# Side-chain preferences at a minibinder interface with a YCII-related protein

The target is a bacterial YCII-related domain-containing protein, or one domain of it: MPKYIYIYHGGSKPETEAEQQRVMAAWGAWMEDLGPKLADGGAPVGQSKTVTKDGVSDDGGANPISGYSMVEATDHDEAAKMAAGCPILDDGGTVEIAEILPM

The starting design is a 73-residue minibinder: SSRAFREAESLVKDMKYIVADLKPSEEIFKATFKLLFGFVKRNAEAVGEKFTEKEIKEMAERLNQRFKELVAQ

The two are predicted to dock like this:
């Protein structure tokens, strides 16, 4: 089955314990809905660095990543439908979806 | 190692990130235990891993302790 990377961008943190509990439960529920299709639960990531021929900058450019996951899906459209339930979408973030090309 | 346990470790990382700027109350730790218990149980069932309720409780306790340790860093 084709494998897709979910690259998260943005997303604000909850400001209260009640919102923290709700967001934690939402992530758990979404990961559970993905079930066996969730190939790697991933992780949040810290601040990016970017390396070019001209040196190193301490950022990820205009749209730095905030985390990742990996899923299996039959095609790109299915991977996109699966991502529509991601809690980050309710917190001002996005999910960028690309196929991990087979070797 | 258990697939249900590995996916729950990913959720622990997410939970740590969600609470990173606040010191969680005991209420948060009670909530995370319940969440982890349910998550491990249902994910194990989904992938055909068979655990007793006692084993699931022990896994959830270990994961919640791991969460407490990450928050304390």

The site is a target helix bearing Met24, Trp27 and Met31, together with its flanking loops. Binder helix 1 lies against these residues and both loops, while binder helix 2 follows the target helix from Glu17 to Glu32. All structures and outcomes described here are computed, and none comes from an experiment. Each mutant is made from, and compared with, the best design so far, called the parent.

## Helix 2 beside the target's Met24

The substitution I28F enlarges a binder residue that rests against the target's Glu17, Gln21 and Met24. Predicted binding is greatly reduced, and Ile28 stays. The mutant cannot be placed reliably on the target, so any explanation is tentative, but this particular parent may accommodate the rigid ring poorly.

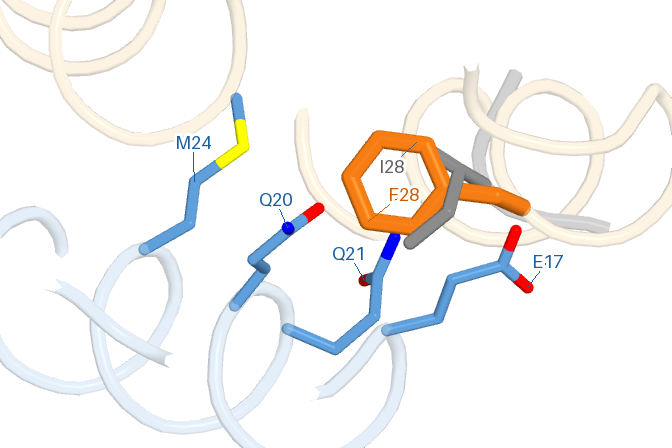
I28F, with the old side chain in gray, the new one in orange, and target residues Glu17, Gln20, Gln21 and Met24 in blue. Throughout, dashed lines are the polar contacts of just the one model drawn; a bond that most other predictions lack is treated as absent in the text.

One turn along, T32K replaces a threonine touching the target's Met24. It is computed to be strongly unfavorable and is dropped. Again no dependable bound arrangement emerges, plausibly because a long, charged side chain suits the nonpolar surface of methionine badly.

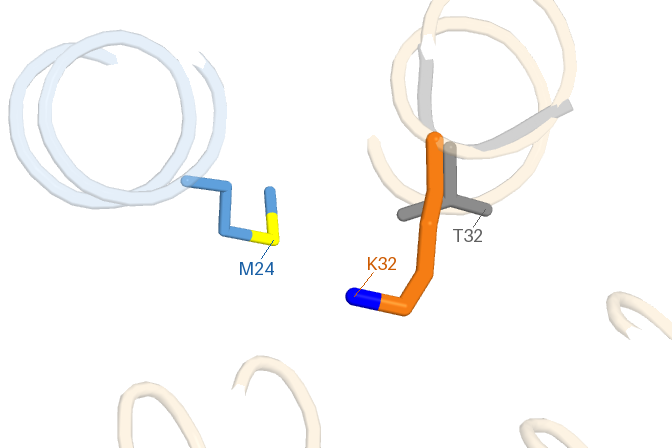
T32K laid onto the parent's pose, beside target Met24.

## Helix 1 across the loops and the hydrophobic center

E7N alters a glutamate that lies against the target's Leu38 and hydrogen-bonds to the backbone of its Gly41. Predicted binding is greatly improved, and this mutant becomes the parent. Asn7 keeps only the Leu38 contact in this model, and a salt bridge from binder Asp21 to target Lys13 disappears, so the contacts do not explain the gain. A likely cause is the removal of negative charge near the target's Asp40 and the loop's carbonyl oxygens.

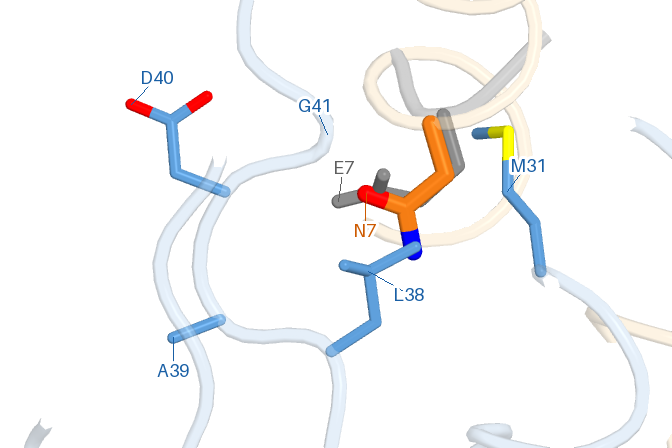
E7N beside target Met31 and the loop from Leu38 to Gly41.

Binder Ile18 sits among the target's Pro14, Gln20, Val23 and Met24, and I18T makes it smaller and more polar. The substitution is computed to be highly unfavorable and is not kept. Thr18 still touches Pro14 and Met24 and hydrogen-bonds to Gln20, but it no longer reaches Val23. The hydrogen bond apparently cannot repay the loss of buried nonpolar surface.

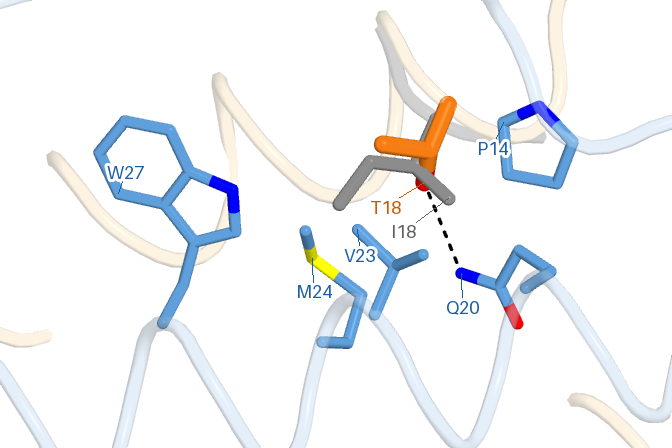
I18T among target Pro14, Gln20, Val23, Met24 and Trp27.

L11I exchanges isomers where the binder meets the target's Trp27, Gly28 and Met31. Predicted binding is sharply reduced, so Leu11 remains. Ile11 reaches only Met31, and binder Phe39 loses touch with Gly28, although new polar contacts form at the edges of the site. Leucine branches farther from the backbone, which probably lets it fill the hollow over the glycine.

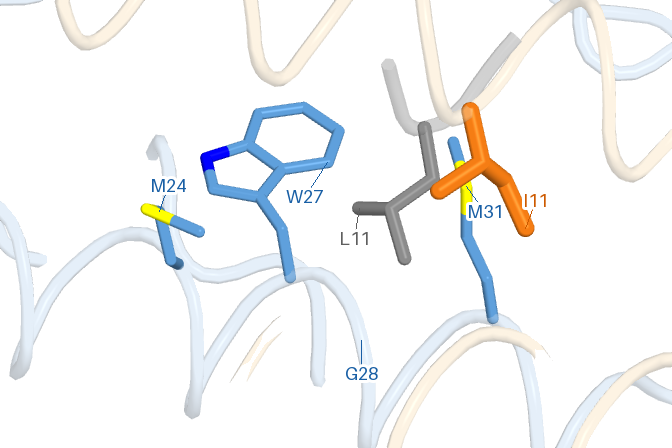
L11I facing target Met24, Trp27, Gly28 and Met31.

## The target helix and the loop that follows it

In helix 2, A46Q lengthens an alanine that only grazes the target's Gly35 and Pro36. The change is computed to be favorable and is carried forward. Gln46 lies against target Glu32 and Gly35 and hydrogen-bonds to the Glu32 backbone. Its length seems to bring a donor to the end of the target helix, where carbonyls often lack partners.

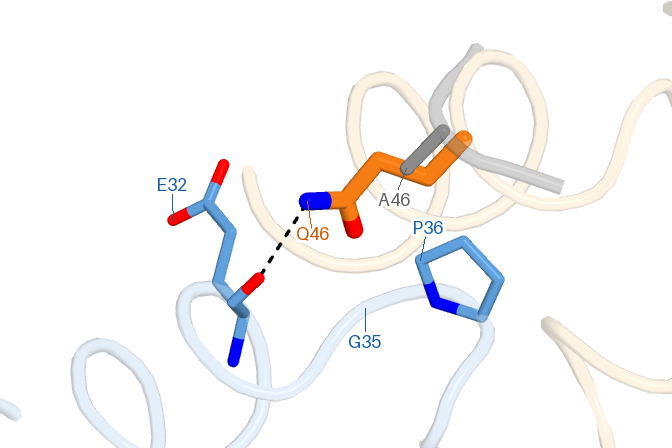
A46Q near target Glu32, Gly35 and Pro36.

L35M puts an unbranched side chain in place of the leucine covering the target's Met24 and Ala25. Predicted binding is much reduced, and the parent stands. Met35 touches the same residues, while small shifts elsewhere offer no clear explanation. Methionine may fit less snugly or give up more flexibility on binding.

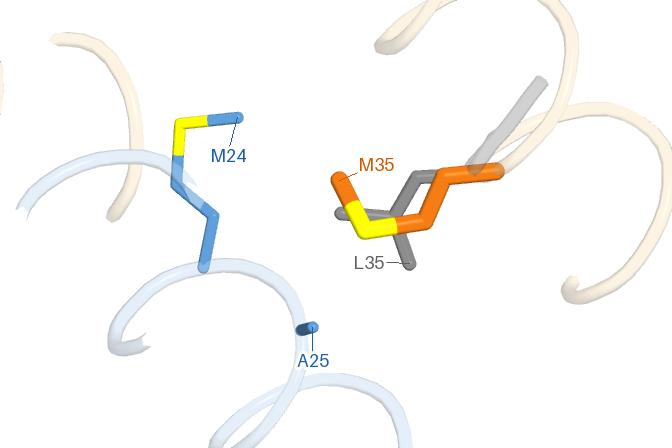
L35M against target Met24 and Ala25.

The next mutant combines N7Y, T32V and Q46S, at positions touching the target's Leu38, its Met24, and its Glu32 and Gly35, respectively. Together they are computed to be strongly unfavorable, and none is retained. Tyr7 hydrogen-bonds to the backbone of Gly35 and Leu38, and Val32 keeps Met24, but Ser46 gives up the glutamine's contacts. Binder Arg3 and Ser10 also each lose a hydrogen bond to the target loop. These losses may account for the result, though no single substitution can be blamed.

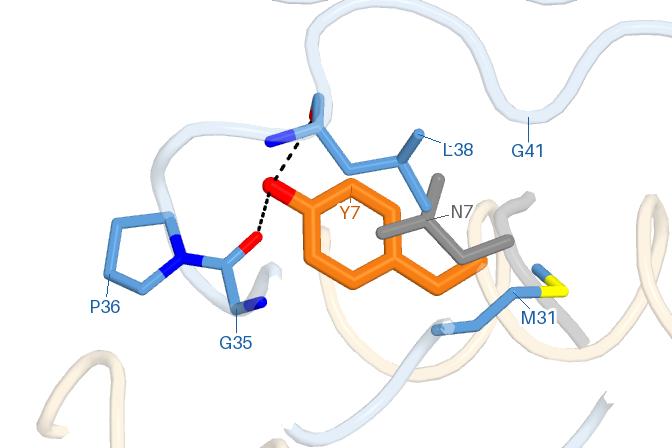
N7Y with target Met31, Gly35, Pro36, Leu38 and Gly41.

Binder Asn43 makes only glancing contact with the target's Gly35, and N43F replaces its amide with an aromatic ring. Predicted binding is improved, giving a new parent. Phe43 settles against target Gly35 and Leu38, and binder Val47 now meets Pro36, although Gln46 packs less closely with target Glu32. The ring probably covers a nonpolar patch that asparagine leaves open.

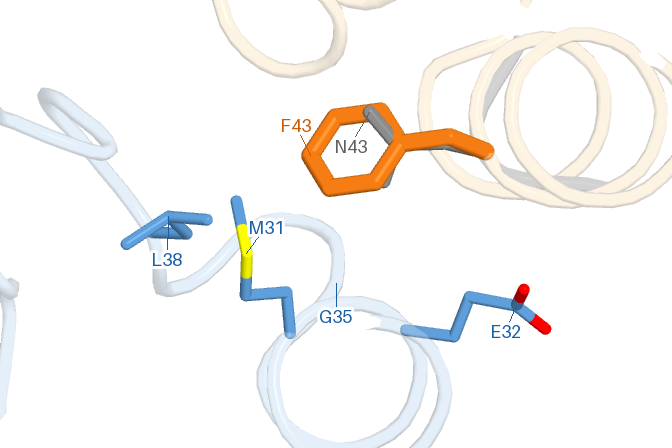
N43F beside target Met31, Glu32, Gly35 and Leu38.

N7I, M15F and Q46K are made together. In the current parent, Asn7 contacts the target's Leu38 and Gly41 backbone, Met15 touches its Met24, and Gln46 bonds to its Glu32 backbone. Predicted binding is essentially unchanged, and the parent is kept. Ile7 touches Leu38 and Asp40, Phe15 stays on Met24, and Lys46 both bonds to and lies along Glu32, while binder Phe43 loses Leu38. The substitutions may each be neutral, or their effects may cancel.

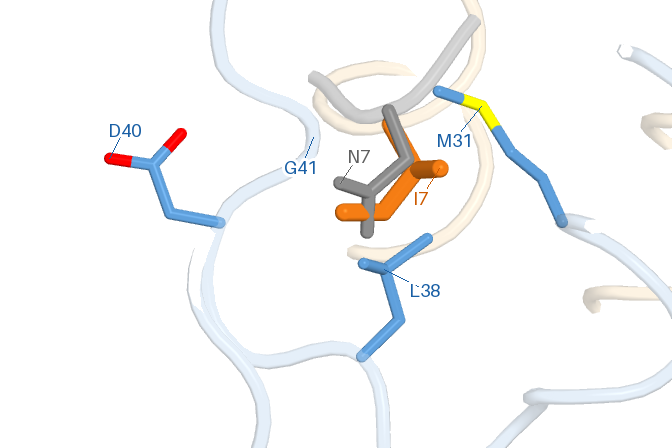
N7I with target Met31, Leu38, Asp40 and Gly41.

Another mutant joins D14I and L22S with Q46K. Asp14 only brushes the target's Trp27, Met31 and Pro44, loop residue Leu22 skims its Glu15 and Gln20, and Gln46 bonds to its Glu32 backbone. The combination is computed to be favorable, and all three enter the parent. Ile14 rests on Trp27, Ser22 hydrogen-bonds to Gln20, and Lys46 keeps the backbone bond while packing against Glu32. Binder Phe43 also reaches Met31. Better nonpolar coverage and a more positive charge near an acidic surface could both contribute, but their shares cannot be separated.

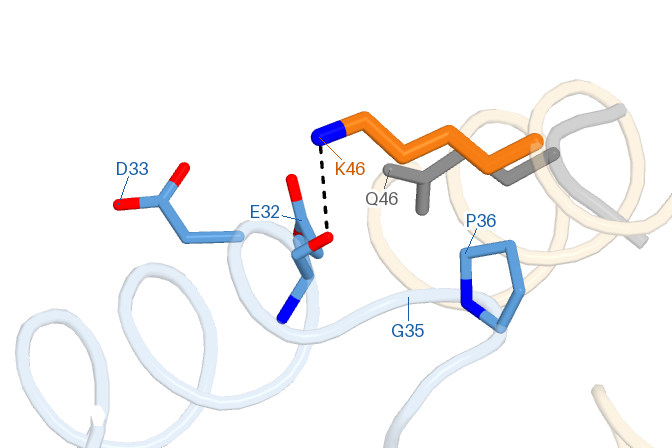
Q46K near target Glu32, Asp33, Gly35 and Pro36.

N7Q extends by one methylene the amide that contacts the target's Leu38 and Gly41. The computed effect is about neutral, so Asn7 stays. Gln7 hydrogen-bonds to the target backbone at Leu38, Ala39 and Gly41 and touches Asp40, while binder Arg3 loses its packing against Pro36. Extra hydrogen bonds may be worth little where water competes for them.

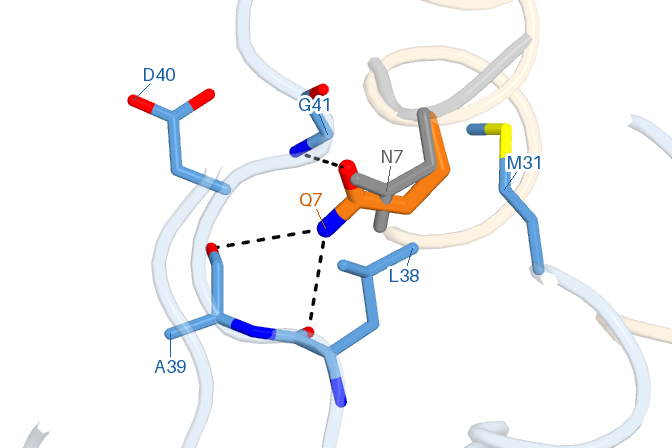
N7Q beside target Met31 and residues Leu38 to Gly41.

## The margins of the hydrophobic center

T32V, now alone, swaps a hydroxyl for a methyl group beside the target's Met24. It leaves predicted binding about the same and is not adopted. Val32 keeps that contact, and binder Ile28 gains one with Met24. A compact side chain seems sufficient here, which suggests that the earlier triple mutant containing T32V suffers from N7Y, Q46S or the combination.

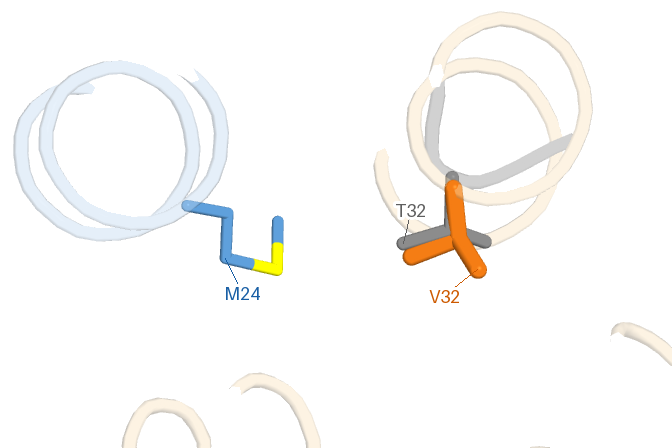
T32V next to target Met24.

I14T places a smaller, more polar residue where the binder rests on the target's Trp27. Predicted binding is effectively unchanged, and the parent keeps Ile14. Thr14 maintains the contact, so a fully hydrophobic side chain appears unnecessary, in contrast to position 18.

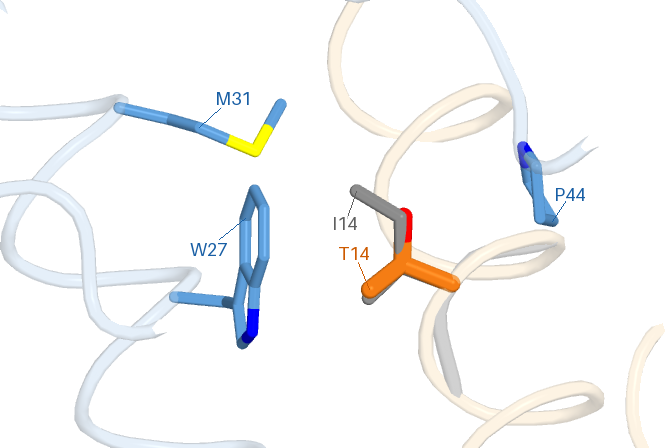
I14T with target Trp27, Met31 and Pro44.

I28F is repeated in the present parent, where Ile28 touches the target's Glu17 and Gln21. This time it is computed to be roughly neutral, and Ile28 is retained. Phe28 additionally reaches target Gln20 and Met24, but binder Ala20, Ala31 and Thr32 each lose a contact. The ring seems to trade some contacts for others, and its cost evidently depends on the surrounding sequence.

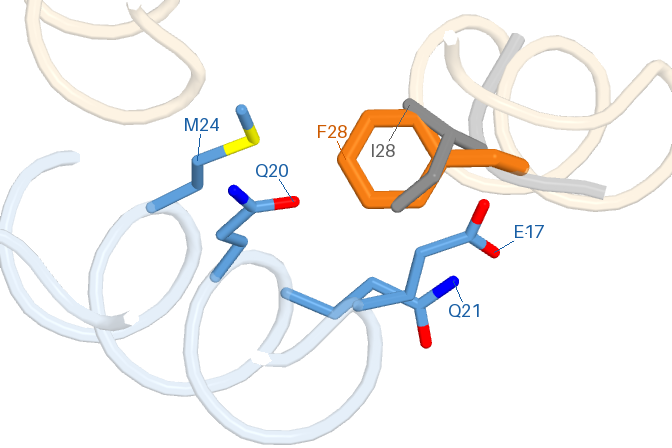
I28F among target Glu17, Gln20, Gln21 and Met24.

## The rim around the target's Glu32 and Pro36

G38Y adds a large side chain to a helix 2 position that scarcely meets the target's Glu32. Predicted binding is about unchanged, as is the choice of parent. Tyr38 finds no consistent partner, and the salt bridge from binder Arg42 to Glu32 is lost, suggesting that this ion pair is not essential.

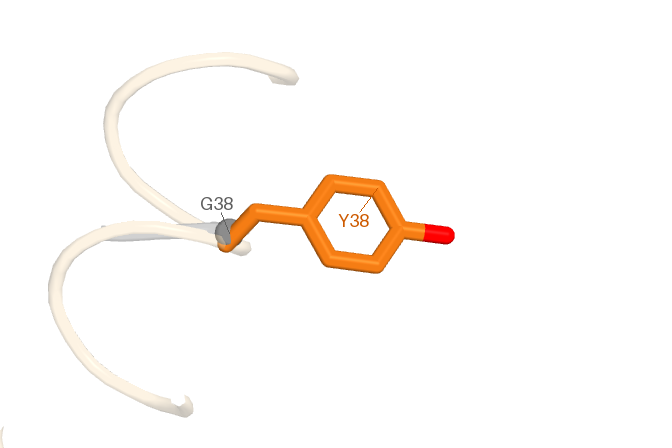
G38Y, with no target residue near enough to be drawn.

R3K shortens an arginine that lies on the target's Pro36 and hydrogen-bonds to the backbone there and at Leu38. The substitution is computed to make little difference and is left out. Lys3 holds no lasting contact with the target, so the arginine's interactions probably contribute little.

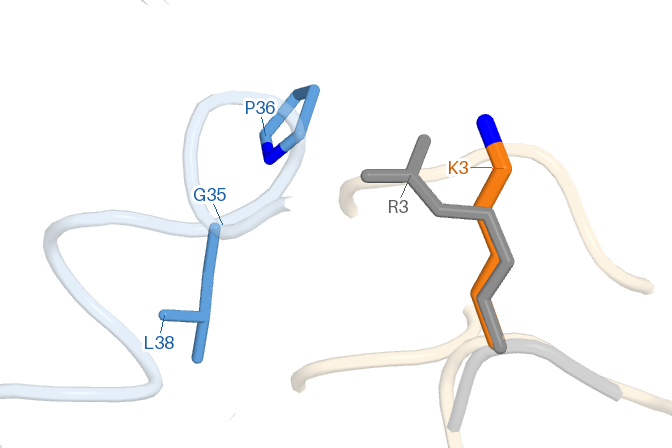
R3K near target Gly35, Pro36 and Leu38.

R3Y, S22N and I28L together alter that same arginine, the serine bonded to the target's Gln20, and the isoleucine on its Glu17 and Gln21. Predicted binding stays close to that of the parent, which is retained. Tyr3 and Asn22 make only marginal contact, while Leu28 preserves the isoleucine's packing. These peripheral positions appear tolerant, although offsetting effects remain possible.

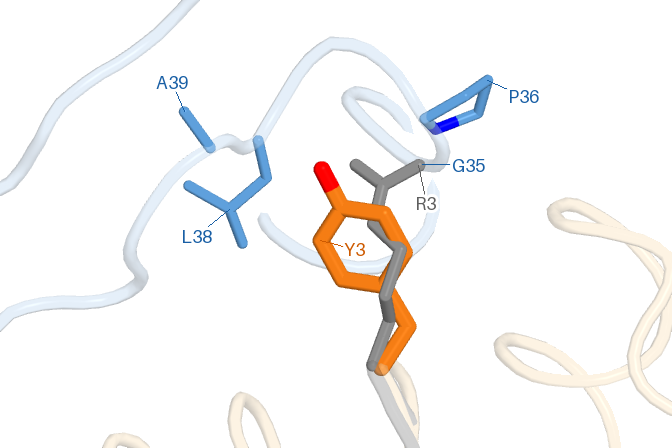
R3Y beside target Gly35, Pro36, Leu38 and Ala39.

V47I adds a carbon to a binder residue resting on the target's Pro36. It is computed to be approximately neutral, and Val47 stays. Ile47 keeps the contact while binder Arg3 ceases to pack there, and the extra bulk presumably buries little new surface.

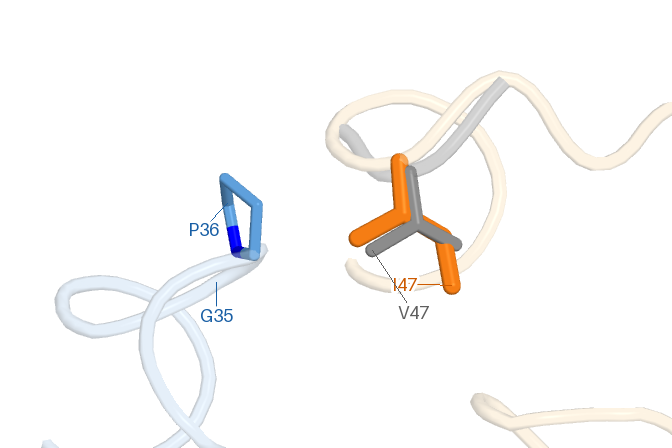
V47I next to target Gly35 and Pro36.

## The interface as a whole

The best design carries E7N, D14I, L22S, N43F and A46K. Its predicted binding is greatly improved over the start, and its interface is modelled with confidence.

Its sequence is: SSRAFRNAESLVKIMKYIVADSKPSEEIFKATFKLLFGFVKRFAEKVGEKFTEKEIKEMAERLNQRFKELVAQ

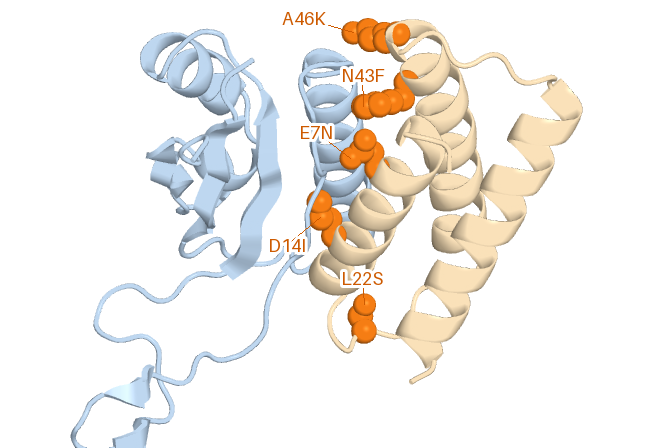
The final complex, with the target in pale blue, the binder in pale orange, and side chains that differ from the start as orange spheres.

The predictions favor a binder whose Leu11, Ile18 and Leu35 fit closely against the target helix from Gln20 to Met31. Shape appears to matter as much as hydrophobicity, since isoleucine at 11, threonine at 18 and methionine at 35 each greatly reduce predicted binding. Binder position 32 suits a compact threonine or valine, and lysine there is best avoided. Position 28 suits an aliphatic residue, with phenylalanine tolerated in only one of the two backgrounds tried.

Where the target helix ends and its loop begins, the predictions favor a neutral amide over glutamate at binder position 7, phenylalanine at 43, and a long hydrogen-bond donor such as glutamine or lysine at 46. Positions 3, 14, 22, 38 and 47 allow some latitude. Overall, the computed preference is for well-fitted nonpolar side chains at the center and no acidic residue facing the target's Asp40 loop, while additional hydrogen bonds alone are a poor guide to improvement.